# Minibinder design against Integrator complex subunit 10

The target was Integrator complex subunit 10, in a sequence that may cover only one domain of the protein.

Target sequence: MSAQGDCEFLVQRARELVPQDLWAAKAWLITARSLYPADFNIQYEMYTIERNAERTATAGRLLYDMFVNFPDQPVVWREISIITSALRNDSQDKQTQFLRSLFETLPGRVQCEMLLKVTEQCFNTLERSEMLLLLLRRFPETVVQHGVGLVFPVL

Starting binder, 67 residues: MTAEELLEQFEREIEEVDSLDEIEALTARYMRQLLELRRSNPEDAERIQEIMTRLFNIAAAARQRFQ

Here is the predicted structure of the unmutated complex.
């Protein structure tokens, strides 16, 4: 309860700075994260600031950190699903292009890990097959990483 | 130490730092102590929160020295 109250206060103070002073808001959140590294809302607020400022490399790293450290948060899953859907989409609209660029700033190993985990979590057989095709197209080394169990759960 | 004493000490120390990294480290150190005081003294929480806000404002001004 008290630790949650600390985190709520810190996030609220950073949010009050966002329209006017993004640098101060980020400094506030860096401090908050060092004090409460397990708090999701602090890390999510950091991510949204970097994403909205179009700092795609930093936002991508924060997204991966949330993916690893907070896999149970629905918002993280939704963000990754939206981004990976953009990879399967040939649309030229600005939002889809931005989401592709965000994903492309990640190191290749991180990209592959995200796609593997999204594929493992996909219940829809068609979507799962599309994700596997994307994985093989973009990361041919996954053929070398093929375990019988990784490929066959699609079936 | 009281929250006011922590703020006064922060004001003295922040004038001696030479980098953004030092400002961030010093700010985190004092914020940890203020948050501990806030948890230990819930009757003073609103006052301590105001002091925390003043501390961050001082830190923000100090960061401008390096822009």
């Amino acid at each position: 309860m008290s630790a949650q109250g600390d985190c709520e206060f810190l996030v609220q103070r950073a949010r009050e700075l966002v329209p006017q002073d993004l640098w101060a808001a980020k400094a506030w959140l860096i401090t908050a994260r060092s004090l409460y590294p397990a708090d999701f809302n602090i890390q999510y607020e950091m991510y949204t600031i970097e994403r909205n400022a179009e700092r795609t490399a930093t936002a991508g790293r924060l997204l991966y950190d949330m993916f690893v450290n907070f896999p149970d948060q629905p918002v993280v899953w939704r963000e990754i699903s939206i981004i990976t859907s953009a990879l399967r989409n040939d649309s030229q609209d600005k939002q889809t292009q931005f989401l592709r660029s965000l994903f492309e700033t990640l190191p290749g190993r991180v990209q592959c890990e995200m796609l593997l985990k999204v594929t493992e979590q996909c219940f829809n057989t068609l979507e799962r097959s599309e994700m596997l095709l994307l994985l093989l197209r973009r990361f041919p080394e996954t053929v070398v990483q093929h375990g019988v169990g990784l490929v066959f759960p699609v079936l | 130490m009281t929250a006011e004493e922590l703020l006064e000490q922060f004001e003295r120390e922040i004038e001696e730092v030479d980098s953004l990294d030092e400002i961030e480290a010093l700010t985190a150190r004092y914020m940890r102590q203020l948050l501990e005081l806030r948890r230990s003294n819930p009757e003073d929480a609103e006052r301590i929160q105001e002091i925390m806000t003043r501390l961050f404002n001082i830190a923000a001004a100090a960061r401008q020295r390096f822009q």

The site was a helical surface of the target, combining aromatic side chains (F9, W23, W28), charged ones (D6, R13) and a stretch of small or aliphatic ones (A27, I30, T31, S34, L35). The binder faced it with helices 2 and 3. All structures here were computed, and each change in binding reflects how a structure prediction model rated the variant's interface, not a measurement. Each variant was made from, and compared with, the best design so far, called the parent.

## T27S

T27S, in binder helix 2, was a poorer predicted binder than the starting design and was dropped. The threonine had only grazed target T31, yet with serine the model could not place the binder reliably. Serine lacks threonine's methyl group, but so faint a contact does not readily explain the decline.

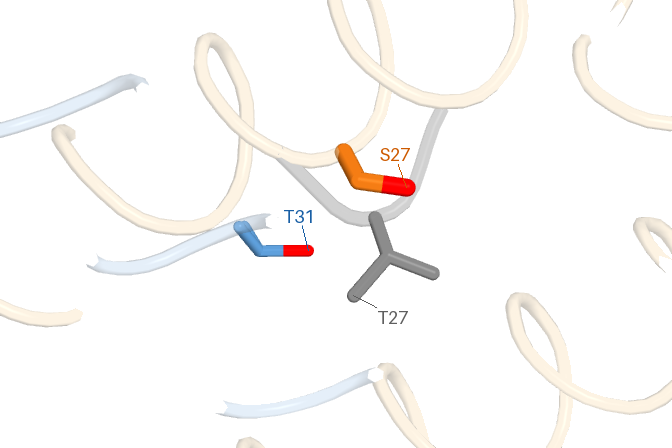
T27S beside target T31, with the old side chain in gray, the new one in orange and target residues in blue. In every panel, a dashed line is a polar contact in that particular model; some don't hold up in repeat predictions, and the text doesn't count them.

## Q49E

With Q49E in helix 3, computed binding went up, and this variant became the parent. Glutamine and glutamate both rested against target F9, so the contacts did not explain the gain. The substitution kept the side chain's shape and added a negative charge near target R13, which may have helped, although no salt bridge appeared in this model.

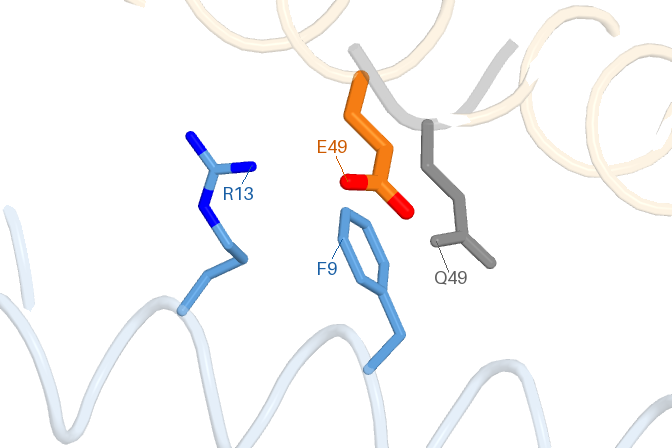
Q49E with target F9 and R13.

## R38A

R38A, in helix 2, made the modelled interface deteriorate sharply and was discarded. The arginine had lain against target F9, whereas the alanine variant had no dependable docked position. A long side chain can cover an aromatic ring that a methyl group cannot reach, and losing that cover is a plausible cause.

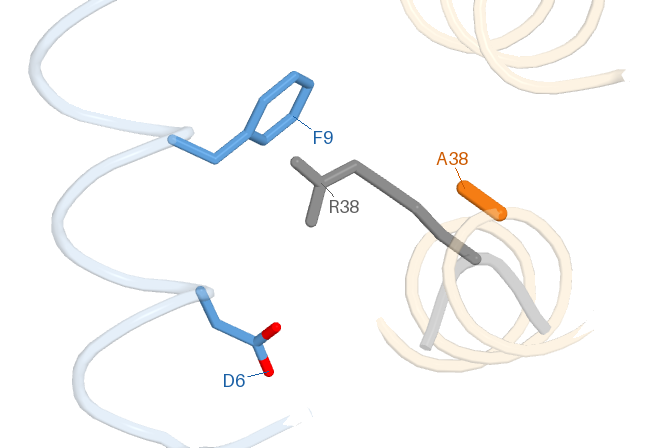
R38A with target D6 and F9.

## A28F and R39H

Computed binding went down steeply when A28F and R39H were combined in helix 2, and neither was kept. Binder A28 had been in glancing contact with target T31, S34 and L35, while R39 had touched target S2 and formed a salt bridge with D6. The variant's placement was uncertain. Phenylalanine may have crowded the interface, or the shorter, mostly uncharged histidine may have failed to pair with D6, but the two effects could not be separated.

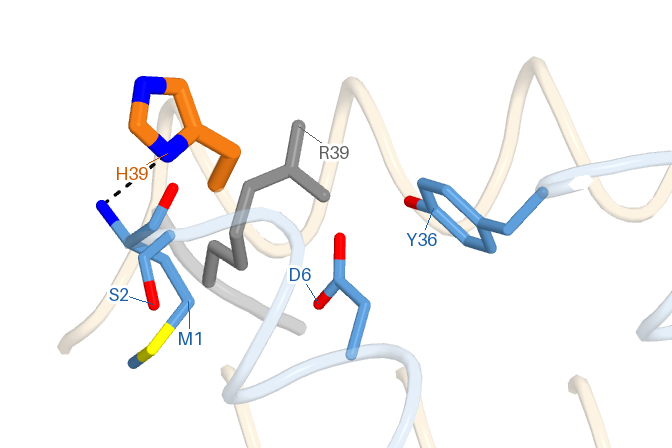
R39H with target M1, S2, D6 and Y36.

## F56Q

F56Q, in helix 3, gave a better predicted binder and was carried forward. Like the phenylalanine, the glutamine sat against target A27 and W28, but its amide also made a hydrogen bond to T31. A flexible polar side chain thus seemed to suit a spot where a hydroxyl lies beside a hydrophobic surface.

Contacts shifted elsewhere too. Binder E24 met target I30 and S34, and binder L35 reached target L10, while binder R39 left target S2 and binder R63 left target W23.

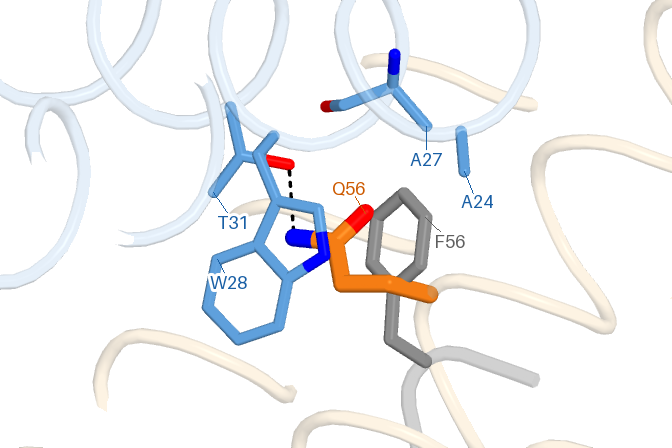
F56Q with target A24, A27, W28 and T31.

## T53S

T53S, in helix 3, left computed binding essentially unchanged, so the parent was retained. The threonine had only brushed target R13 and W28. Serine formed a hydrogen bond to R13, and neighboring binder M52 came against W28, but these additions brought no clear benefit.

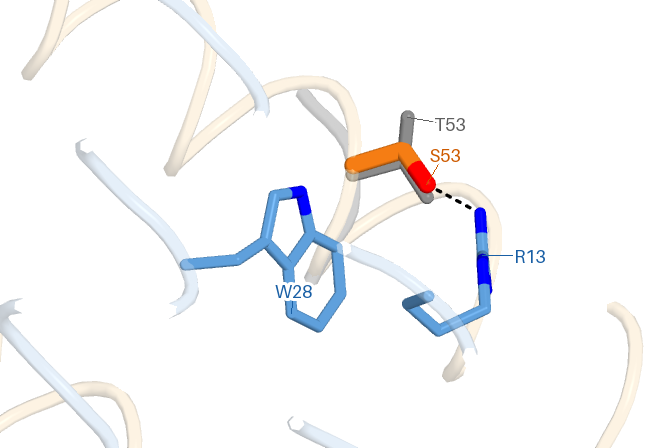
T53S with target R13 and W28.

## Q64A and Q67A

The modelled interface held steady with Q64A, late in helix 3, and Q67A, in the terminal loop, and the pair was not adopted. Both glutamines had touched target W23. A64 still did, whereas A67 had no stable contact, suggesting that neither amide contributed much.

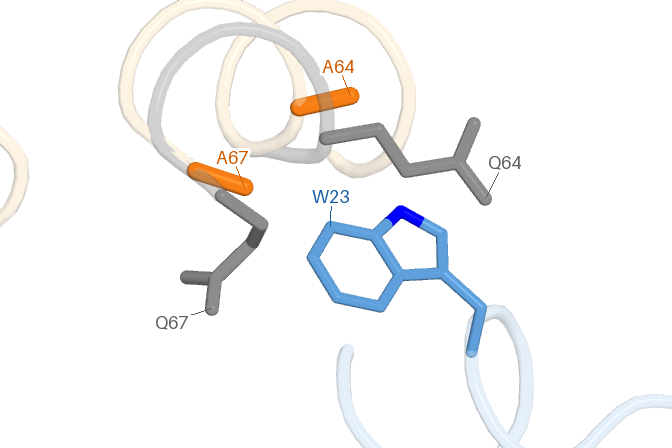
Q64A and Q67A with target W23.

## L35V and R38K

Together, L35V and R38K in helix 2 produced a poorer predicted binder and were set aside. Binder L35 had covered target D6, F9 and L10, but the shorter valine reached only D6. R38 had contacted F9 and, in this parent, formed a salt bridge with D6, whereas lysine hardly met either despite its positive charge. Binder E24, R39 and R63 also lost contacts with target S34, D6 and I30, respectively.

Both substitutions thinned the cover over F9, a possible cause of the decline, though neither was tested alone.

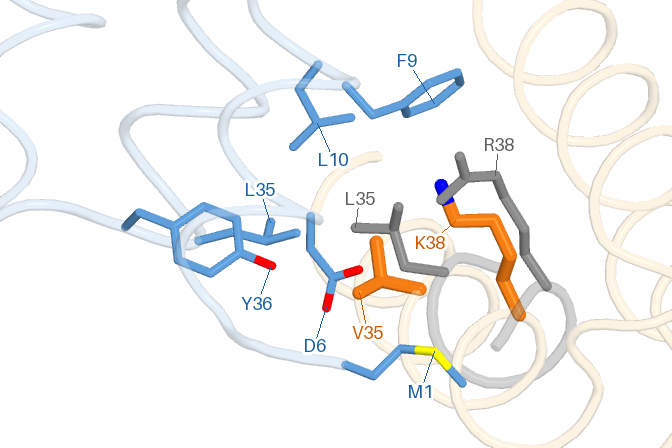
L35V and R38K with target M1, D6, F9, L10, L35 and Y36.

## T53Q

T53Q was neither a better nor a poorer predicted binder, and the parent stayed. In place of threonine's marginal contacts, the longer glutamine lay against target W28 and hydrogen-bonded to it, and binder M52 also reached that ring. Meanwhile, the salt bridge from binder R38 to target D6 disappeared, as did contacts from binder R39 to D6 and binder R63 to target I30. Gains and losses may have cancelled.

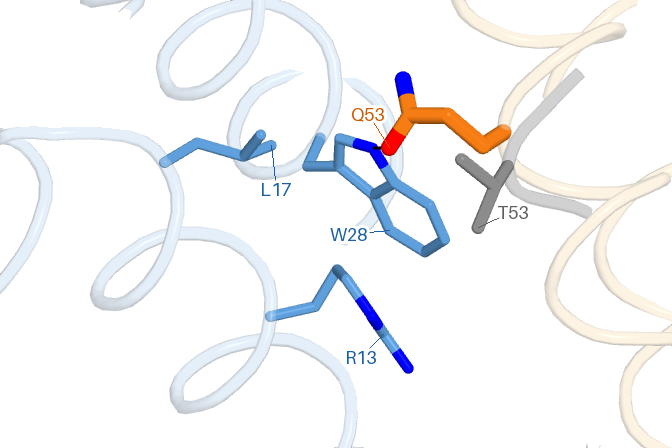
T53Q with target R13, L17 and W28.

## T53S and A59V

Combining T53S with A59V in helix 3 improved the modelled interface, making this the new parent. S53 again hydrogen-bonded to target R13. A59 had made no lasting contact, but the larger valine reached target A27, whose small side chain leaves room for a hydrophobic partner. Since T53S alone had been neutral in the same parent, the valine probably made the difference, by itself or together with the serine.

Binder T27, M52 and A60 gained contacts with target T31, W28 and W23, respectively. The R38 salt bridge and an R39 contact, both to target D6, were lost, so that bridge appeared dispensable.

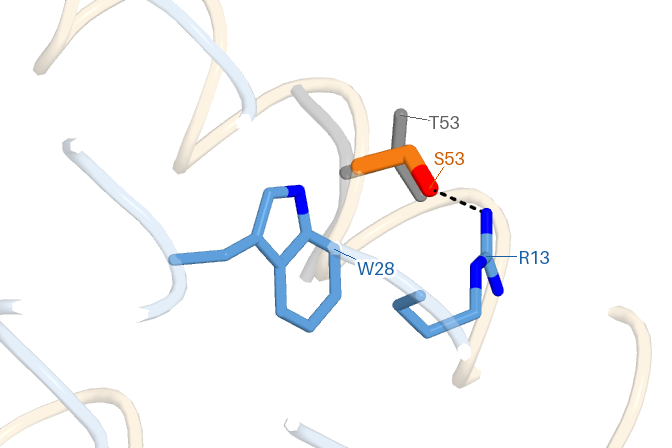
T53S with target R13 and W28.

## E24Q

Computed binding stayed about level with E24Q in helix 2, which was not kept. Glutamate and glutamine both lay against target I30 and S34. Neither partner is charged, which may be why removing the negative charge mattered so little.

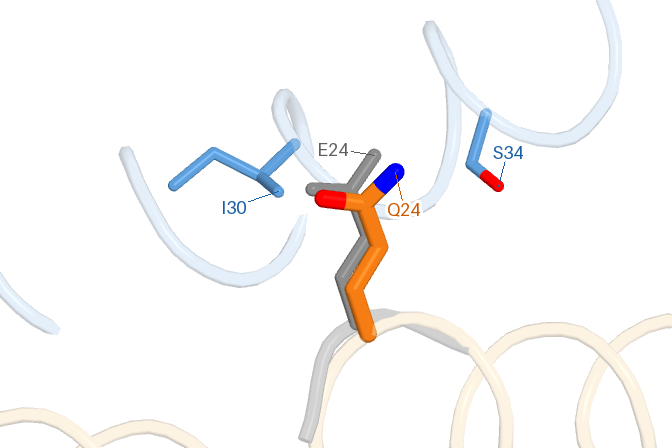
E24Q with target I30 and S34.

## Q56Y

Q56Y, in helix 3, was a far poorer predicted binder and was rejected. In this parent, the glutamine touched target W28 and hydrogen-bonded to both its backbone and T31. Tyrosine contacted A27, W28 and T31 and kept a bond to T31, but lost the one to the backbone. Binder S53 also lost its bond to target R13, and binder Q64 left target W23.

Glutamine had now outperformed both phenylalanine and tyrosine. A rigid ring may fit this space badly, even when it carries a hydrogen-bonding group.

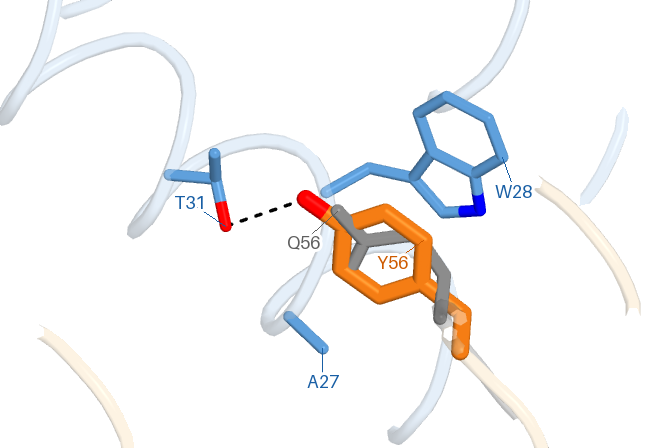
Q56Y with target A27, W28 and T31.

## A28N

A28N, in helix 2, made no appreciable difference to the modelled interface and was not carried forward. Alanine had skimmed target S34 and L35, while asparagine settled against that leucine and binder E24 gained a hydrogen bond to S34. There was apparently room for a modestly larger side chain, but little to gain from it.

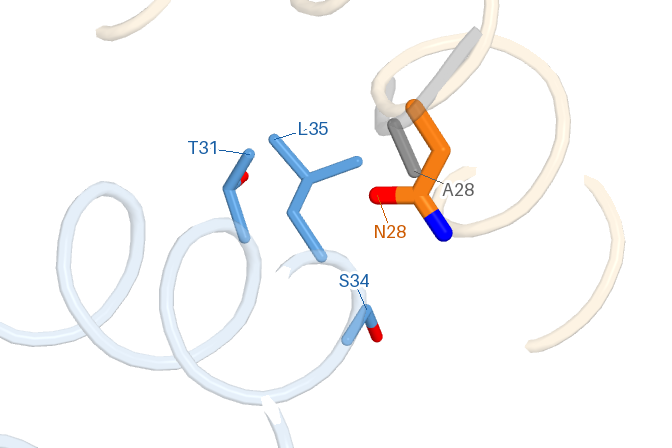
A28N with target T31, S34 and L35.

## E49R

Reversing the charge in helix 3 with E49R left computed binding much the same, and the parent was unchanged. The glutamate had contacted target F9 and, in this parent, formed a salt bridge with R13. Arginine lay against both, bringing like charges close together, but found a new salt bridge with target E16. That pairing may have offset the repulsion.

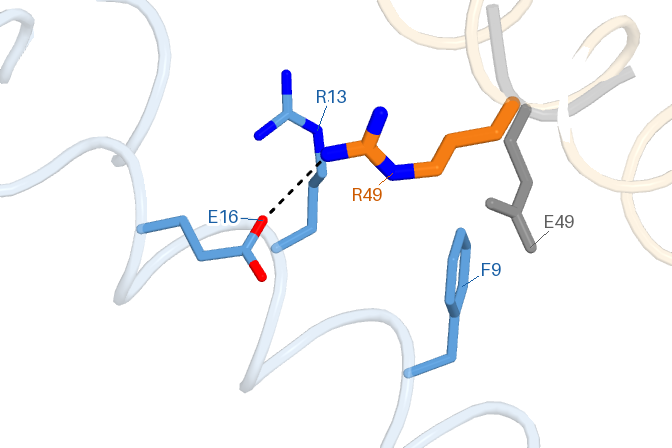
E49R with target F9, R13 and E16.

## Q67N

Q67N, at the binder's C-terminus, was about as good a predicted binder as the parent and did not replace it. The shorter asparagine touched target W23 just as glutamine had. As with the earlier alanine pair, side-chain length seemed to matter little here.

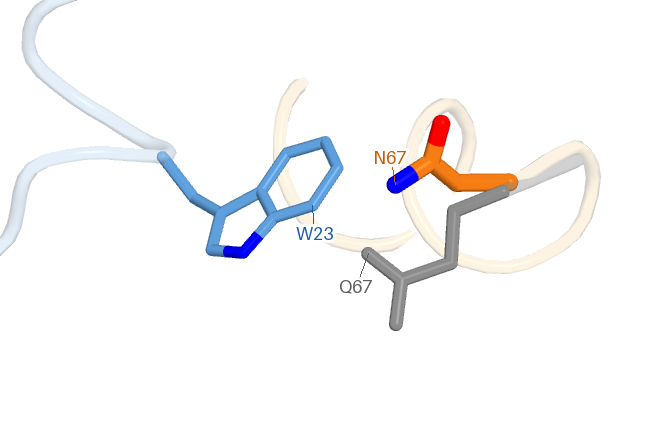
Q67N with target W23.

## E49Y

With E49Y in helix 3, the modelled interface neither improved nor deteriorated noticeably, and glutamate was retained. Tyrosine rested against target F9 and R13 without the salt bridge, and binder S53 lost its hydrogen bond to R13. A negative charge was therefore not required in this parent. Glutamate, arginine and tyrosine all touched F9, but so had the original glutamine, leaving the earlier gain from Q49E incompletely explained.

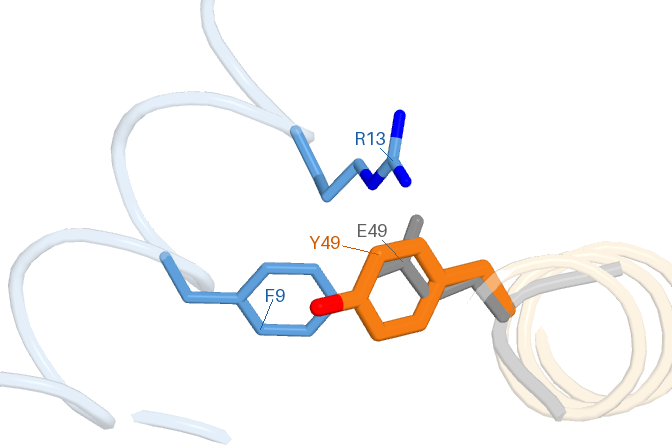
E49Y with target F9 and R13.

## Final design

The best design carried Q49E, T53S, F56Q and A59V, all in helix 3. It was a far better predicted binder than the starting design, and its interface was modelled with confidence.

Final sequence: MTAEELLEQFEREIEEVDSLDEIEALTARYMRQLLELRRSNPEDAERIEEIMSRLQNIVAAARQRFQ

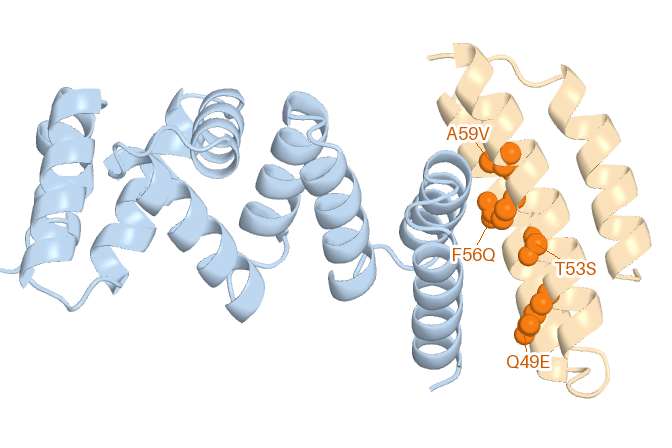
The whole final complex, with the target in pale blue, the binder in pale orange and side chains that differ from the start as orange spheres.

## What the predictions favor

The predictions favored well-covered hydrophobic surfaces around target F9 and W28, with a well-placed polar group between W28 and T31. Binder L35, R38, E49 and M52 surrounded F9, and M31 and M52 lay against W28. Glutamine was the preferred residue at binder position 56, where it bonded to the W28 backbone and T31. A small branched hydrophobe, valine, appeared to suit position 59 opposite target A27, at least alongside S53. Threonine was preferred to serine at binder position 27.

Individual charge pairs seemed less decisive. The final model had salt bridges from binder R39 to target D6 and binder E49 to target R13, but arginine or tyrosine could replace that glutamate. Binder positions 24, 53, 64 and 67 tolerated the substitutions tried, and position 28 accepted asparagine.

The changes to avoid, according to the predictions, were aromatic rings at binder position 56 and truncation of R38 to alanine. L35V with R38K and A28F with R39H were also disfavored, although only as pairs.